Fitting a nanobody to a HEAT repeat protein

The starting design is a 124-residue nanobody set against a largely helical patch of a HEAT repeat domain-containing protein from a Gammaproteobacteria bacterium. All structures and outcomes here are computed, and none has been checked by experiment.

The target: MNREEMFMQLMAVARETPETRRQLVTILSQEAFHRQSLLGTLLEDLRMRGAPVEFIECIGFLRDDDTAARALELLRG

The starting nanobody: QVQLQESGGGLVQAGGSLKLSCTASGLTLSNYDNGWFRQIARKKREFVASIEGRSGITNYLDSVKGRFIISRDDAKNTLYLQMNSLKPEDTAVYYCAALKYYSPDNPDNPEEYWGQGTQVTVSS

The predicted pose of the binder on its target:
Amino acid sequence: MNREEMFMQLMAVARETPETRRQLVTILSQEAFHRQSLLGTLLEDLRMRGAPVEFIECIGFLRDDDTAARALELLRG
Amino acid sequence: QVQLQESGGGLVQAGGSLKLSCTASGLTLSNYDNGWFRQIARKKREFVASIEGRSGITNYLDSVKGRFIISRDDAKNTLYLQMNSLKPEDTAVYYCAALKYYSPDNPDNPEEYWGQGTQVTVSS
């Protein structure tokens, strides 16, 4: 599965999961420094909890400003 | 008591270089995400660059990519910003920051510290 397919799958899952959707919208609404720091904390939490590597990788895509902006549009719309 | 102290600012001609330092006391920088910001008079403070404490992942404002390099020396507990190919529009007060969120579920209560700033002036 390529990066675009993984991203769209994450968006689809998040849109159907109210708590995940709210958490991501909150993170993605922060300015870059705070967003990236909060994502780093989320990723560490996911790693410590044994989340699937592919899921961690997908969440990591949100560090990129353009990817984050796109995700926010998809999750709010 | 936590303190971030910037140094290395000054006056430089366009095309020149400066290296800023930010030395921390009361915290270990590598436990925090670190950043440089700048403020031009009468404008909001602008993000310049960051380096994540754990991962070392860096990010840059688009207008400084390729010219500025953020780095950290953990032995000296010091954050750096190497600024090359300086332009008059880079003139600002530069601030360092240290930021840490303890939980992904608590976005409203990060640990956040700021330096007092160092002036960079780029003459044309």

Numbering runs sequentially along each chain, with no antibody scheme. The nanobody's framework residues Phe37 and Phe47 gather around the target's Phe33, together with Ser50 and Leu99. In CDR1, Asp33 hydrogen-bonds to the target's Ser37. In CDR2, Glu52 and Arg54 form salt bridges with the target's Arg63 and Glu44, respectively. CDR3 lies along the target helix running from His34 to Asp45 and reaches across to Gln23 and Thr26. Each variant alters the nanobody and is compared with the incumbent, the best design up to that point.

What does Leu99→Phe do in CDR3? It is predicted to weaken binding greatly. Leucine fits against the target's Phe33, His34 and Ser37, whereas the phenylalanine variant cannot be placed with confidence. A rigid, larger ring may be too much for this spot.

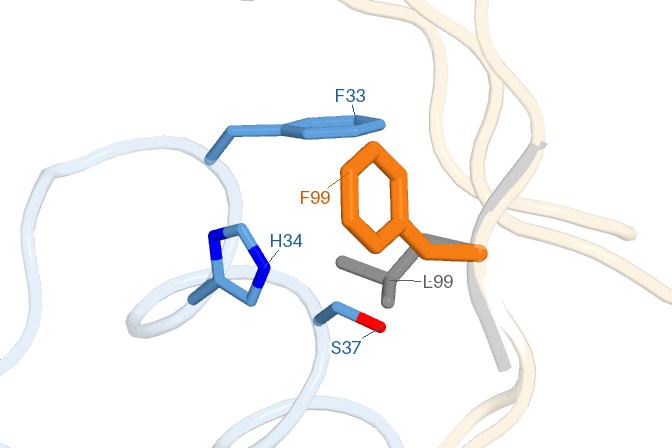
Leu99→Phe laid onto the earlier design's pose near target Phe33, His34 and Ser37, with the old side chain gray, the new one orange and target residues blue. Here and below, any dashes link polar atoms that lie close in one sampled model; the discussion ignores those that don't recur across predictions.

How do Glu52→Gln in CDR2 and Tyr101→Ser in CDR3 fare together? The calculation strongly disfavors them, and no reliable pose emerges. Glutamine lacks the charge that pairs with the target's Arg63, and serine lacks the ring that covers its His34, Ser37, Leu38 and Thr41. Either loss could be responsible.

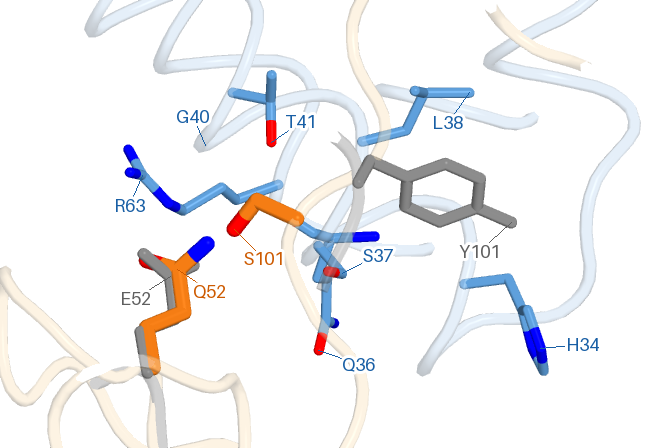
Glu52→Gln and Tyr101→Ser laid onto the earlier design's pose, near target His34, Ser37, Leu38, Thr41 and Arg63.

And Tyr101→Leu alone? This variant is expected to be a much weaker binder, again with an uncertain pose. Hydrophobic character alone seems insufficient here, perhaps because leucine cannot span the helix surface as tyrosine does.

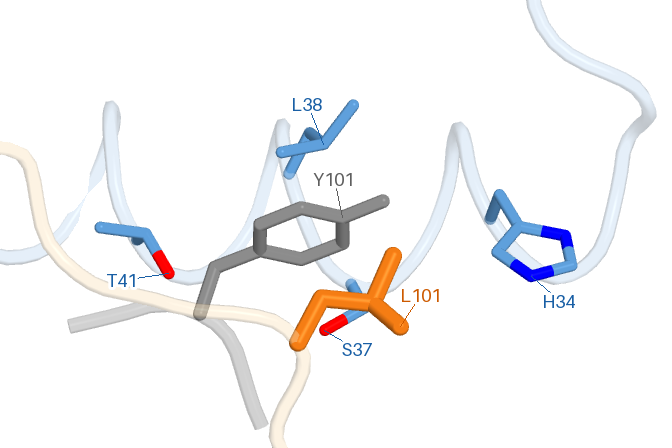
Tyr101→Leu beside target His34, Ser37, Leu38 and Thr41.

What comes of Lys100→Arg with Asp105→Phe, both in CDR3? The pair is predicted to be neutral, so the incumbent stays. Lys100 has no steady contact, and arginine only grazes the target's Ser37. Phe105 trades a hydrogen bond to the target's Gln23 for packing against Gln23 and Leu42. Elsewhere, Pro104 gains contact with the target's Thr41, while Tyr101 loses its backbone hydrogen bond to that residue and Arg54 lets go of Glu44. The gains and losses may cancel.

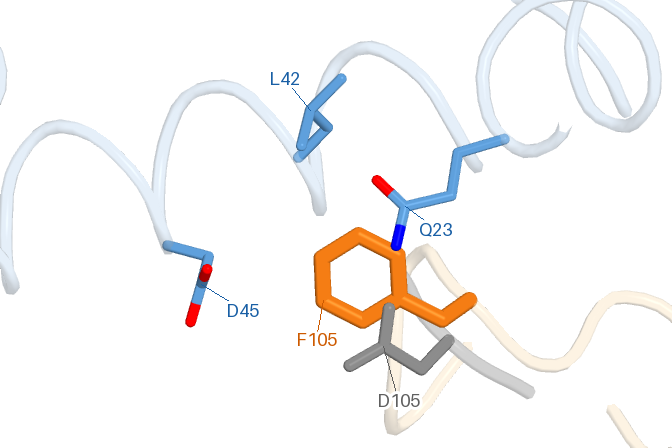
Asp105→Phe with target Gln23, Leu42 and Asp45.

What about Glu52→Asp in CDR2 with Pro110→Tyr in CDR3? This combination is predicted to strengthen binding and becomes the incumbent. The shorter acid keeps the salt bridge to the target's Arg63, and Tyr110 rests against the target's His34, where proline made no lasting contact. Tyr101 now hydrogen-bonds to His34 and gives up its backbone bond to Thr41, while Phe47 and Pro104 pick up the target's Ala32 and Thr41. Fuller enclosure of the histidine is a plausible benefit, but neither replacement can take the credit alone.

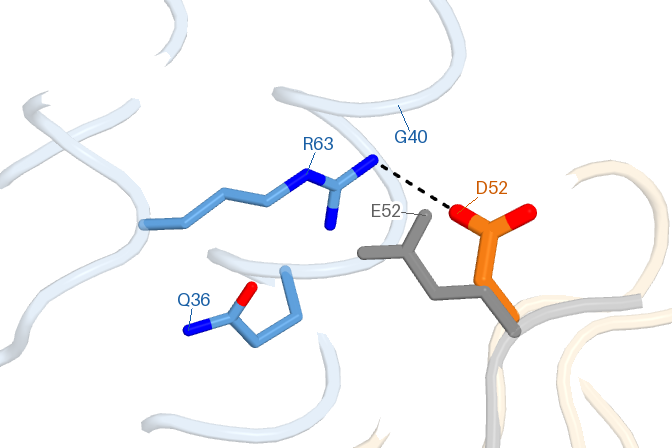
Glu52→Asp with target Gln36, Gly40 and Arg63.

How does Asp33→Ser play out in CDR1? It is expected to reduce affinity. Serine touches the target's Phe33 and Ser37 but does not reproduce aspartate's hydrogen bond to Ser37, probably because its reach is shorter. Phe47 also slips off the target's Ala32, and the return of Tyr101's backbone bond to Thr41 does not compensate.

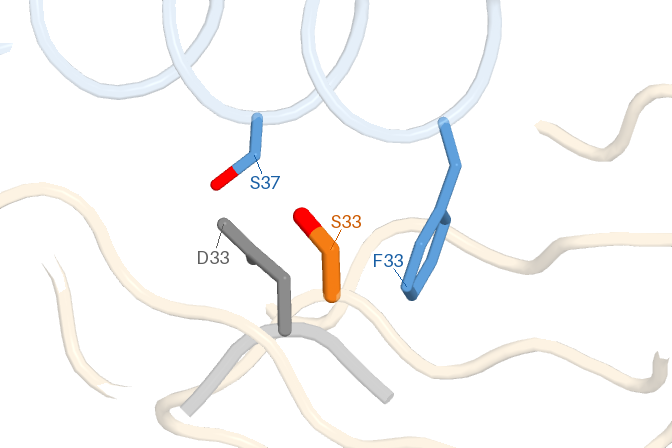
Asp33→Ser next to target Phe33 and Ser37.

What happens when Asn34→Arg in CDR1 accompanies Tyr101→Phe? The variant is predicted to be deleterious. The nanobody's residue 34 only brushes the target's Phe33, before and after. Phe101 still covers the target's His34, Ser37 and Leu38 but loses the hydrogen bond to His34 and the packing on Thr41. That suggests a role for the tyrosine hydroxyl, although the bulky arginine may also contribute.

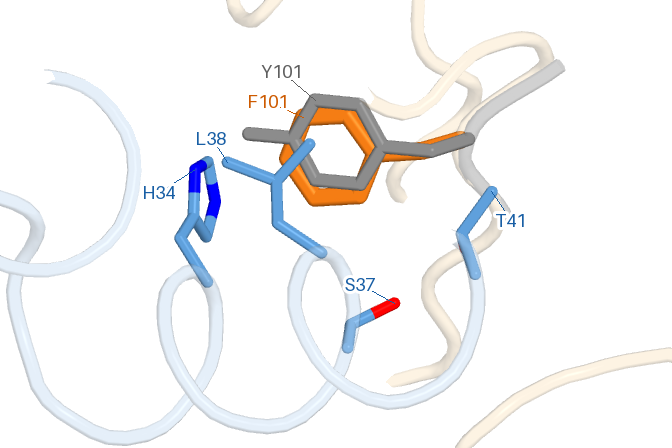
Tyr101→Phe against target His34, Ser37, Leu38 and Thr41.

What is the effect of Ile57→Tyr in CDR2? The calculation favors it, making this the new incumbent. Isoleucine meets only the target's Arg63. Tyrosine keeps that contact, extends to Gln36 and hydrogen-bonds to the backbone of Arg63. A flat ring with a polar tip appears well suited to these long polar side chains and the backbone beside them.

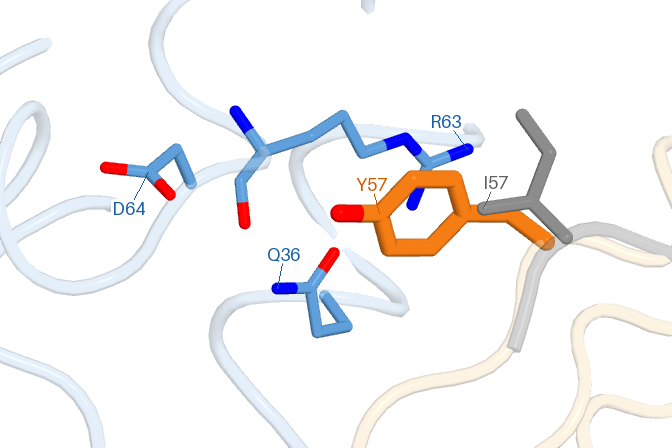
Ile57→Tyr with target Gln36, Arg63 and Asp64.

Where does Tyr57→Ile with Pro104→Thr in CDR3 lead? To a large predicted loss of affinity. Isoleucine surrenders the contacts tyrosine added. In the incumbent, Pro104 lies against the target's Thr41, Leu42 and Asp45, with a backbone hydrogen bond to Gln23. Threonine also bonds to Gln23 but trades Asp45 for Leu38, while Tyr101 loses Thr41 and Asp105 loses its bond to Gln23. The reversal at 57 presumably explains part of the drop, and a loop loosened by removing proline may explain the rest.

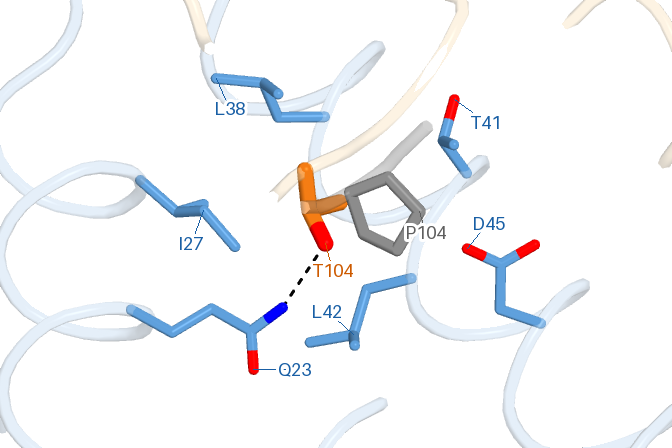
Pro104→Thr among target Gln23, Leu38, Thr41, Leu42 and Asp45.

How about Tyr57→Lys with Pro104→Tyr? This variant is expected to be a far weaker binder. Lysine retains only the packing on the target's Arg63 and brings positive charge toward it. Tyr104 keeps proline's packing partners but not the backbone bond to Gln23, and Tyr101 again comes off Thr41. The two effects cannot be separated.

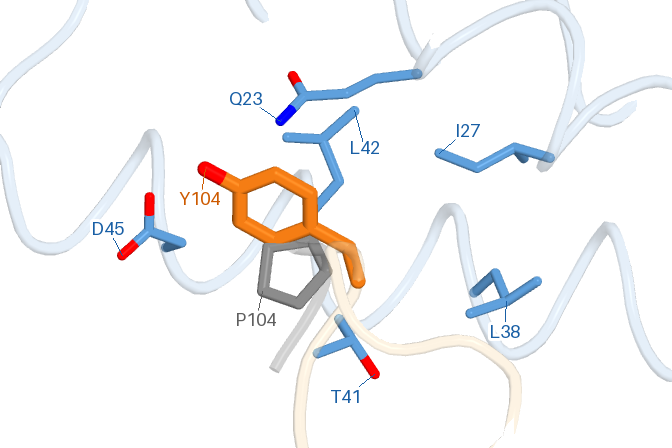
Pro104→Tyr among target Gln23, Leu38, Thr41, Leu42 and Asp45.

What does Tyr102→Gln bring to CDR3? It is predicted to be neutral, and it is not kept. Neither side chain makes steady contact with the target. Arg54's salt bridge to the target's Glu44 disappears at no evident cost, hinting that this pairing is dispensable.

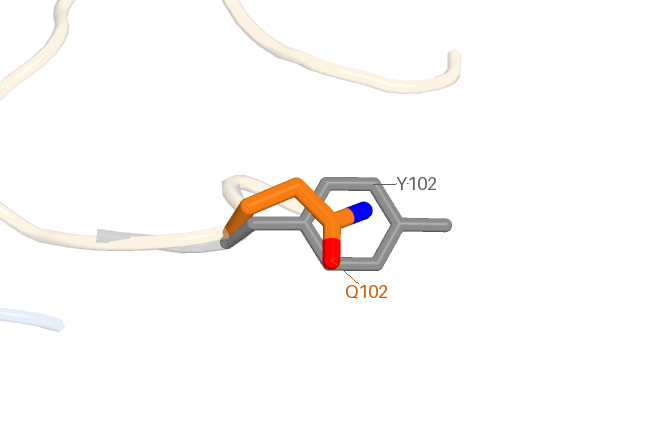
Tyr102→Gln, with no target residue close enough to be drawn.

What follows from Asp33→Gly? The replacement is predicted to be highly deleterious. Glycine loses both the hydrogen bond and the packing with the target's Ser37, and scarcely reaches Phe33. Tyr101 regains its backbone bond to Thr41, but Asp52 and Tyr57 both lose their polar links to the target's Arg63. Aspartate may therefore help seat CDR2 as well as holding its own partner.

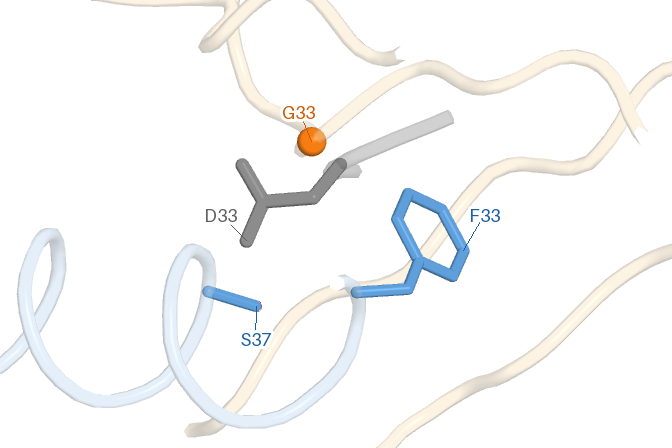
Asp33→Gly next to target Phe33 and Ser37.

How does Asn59→Gln in CDR2 combine with Ser103→Met in CDR3? The calculation heavily disfavors the pair. Gln59 keeps asparagine's packing on the target's Gln36 and adds hydrogen bonds to Gln36 and Asp65. Residue 103 stays at the fringe of the target's Leu38 and Thr41. Asp105 loses its bond to Gln23, while Tyr101 regains its backbone bond to Thr41. These contacts do not explain so large a drop.

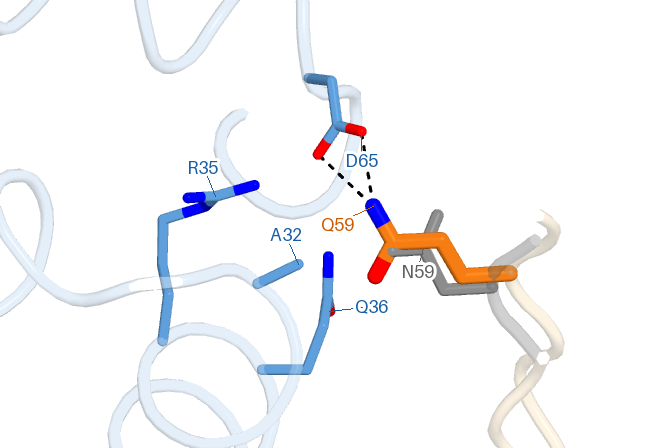
Asn59→Gln with target Ala32, Arg35, Gln36 and Asp65.

What does the calculation make of Tyr57→Arg? It is predicted to weaken binding. Arginine still lies along the target's Arg63, but the two positive charges sit close together and probably repel. The hydrogen bond to the target backbone goes, and both residue 57 and Asn59 lose touch with Gln36.

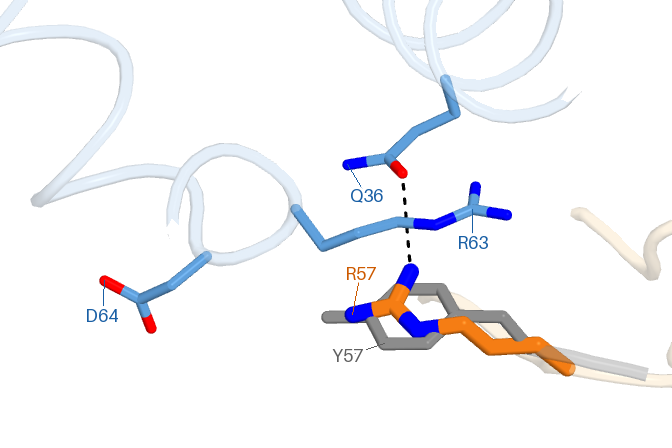
Tyr57→Arg with target Gln36, Arg63 and Asp64.

And Asn59→Thr? This is predicted to leave binding about the same, so the incumbent stands. Threonine rests against the target's Gln36 just as asparagine does, suggesting that either compact polar residue will serve.

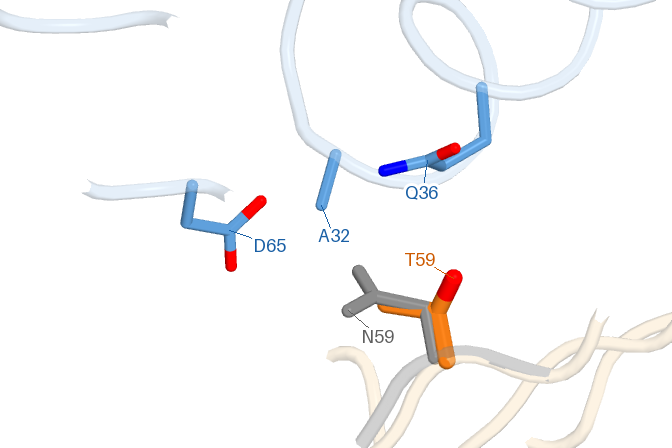
Asn59→Thr with target Ala32, Gln36 and Asp65.

What results from Tyr101→Ile with Ser103→Lys? Together they are expected to reduce affinity. Isoleucine keeps the target's Ser37 and Leu38 and makes a backbone hydrogen bond to Thr41, but abandons His34. Lys103, like serine, hardly meets the target. Further along CDR3, Pro104 and Asp105 lose their bonds to the target's Gln23, and Pro107 moves from Thr26 to Leu38. Either replacement could be unsettling the loop.

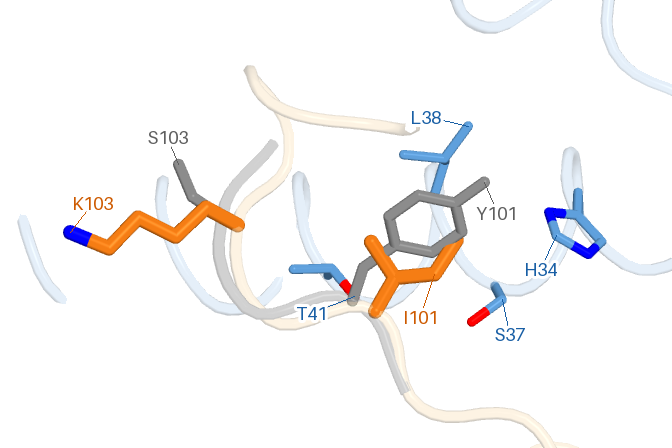
Tyr101→Ile and Ser103→Lys near target His34, Ser37, Leu38 and Thr41.

How does Tyr57→Leu compare? It is disfavored by the calculation. Like isoleucine, leucine reaches the target's Arg63 but offers neither the Gln36 contact nor the backbone hydrogen bond. It carries no charge, so repulsion cannot be the whole story at this position, and tyrosine's extra contacts probably matter in themselves.

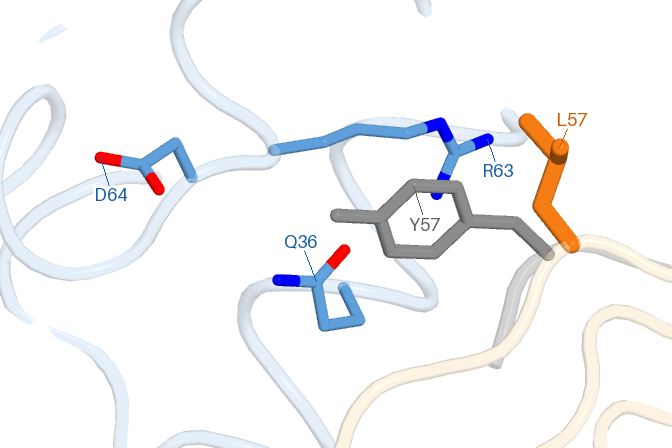
Tyr57→Leu with target Gln36, Arg63 and Asp64.

What happens with Tyr101→Ser and Glu112→Leu, both in CDR3? The variant is expected to be a weaker binder. Ser101 stays against the target's Ser37 and Leu38, hydrogen-bonding to Ser37 and, through its backbone, to Thr41. Leu112 only skims the target's Phe33. Both original residues hydrogen-bond to the target's His34 and neither replacement does, which is a likely cost. Arg54's salt bridge and Pro104's bond to Gln23 also vanish.

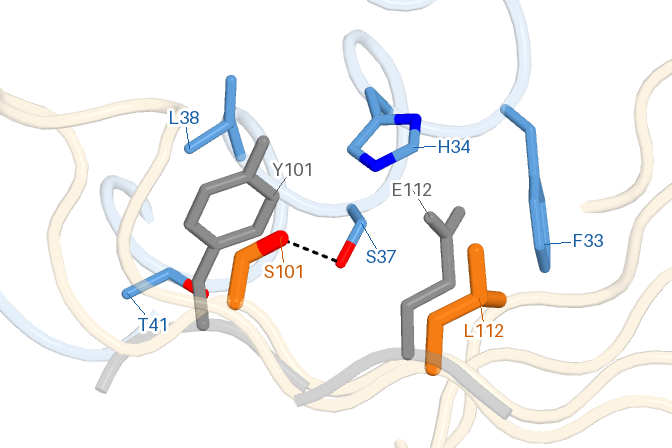
Tyr101→Ser and Glu112→Leu near target Phe33, His34, Ser37, Leu38 and Thr41.

The best design overall carries Glu52→Asp, Ile57→Tyr and Pro110→Tyr. Its interface is modelled with confidence, and it is expected to be a much stronger binder than the starting nanobody.

Its sequence: QVQLQESGGGLVQAGGSLKLSCTASGLTLSNYDNGWFRQIARKKREFVASIDGRSGYTNYLDSVKGRFIISRDDAKNTLYLQMNSLKPEDTAVYYCAALKYYSPDNPDNYEEYWGQGTQVTVSS

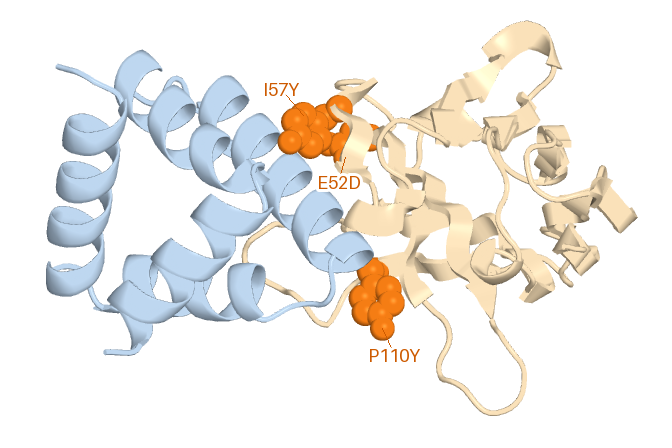
The final complex, with the target pale blue, the nanobody pale orange and the side chains that differ from the start as orange spheres.

Against this target, the predictions favor a hydrophobic cradle for its Phe33, built around the nanobody's Phe37, Phe47 and Leu99, with no added ring at 99. They favor surrounding the target's His34 with Tyr101, Tyr110 and Glu112, and keeping Asp33 to hydrogen-bond with its Ser37. At the target's Arg63, the preferred arrangement is an acid at 52 and a tyrosine at 57, which supplies both packing and a hydrogen bond to the target backbone.

Proline at 104 looks worth keeping, though it is only ever replaced alongside other changes. The calculation tolerates threonine at 59, glutamine at 102 and loss of the salt bridge to the target's Glu44. It argues against shrinking the nanobody's Asp33, putting an aliphatic or positive residue at 57, or giving up the tyrosine at 101.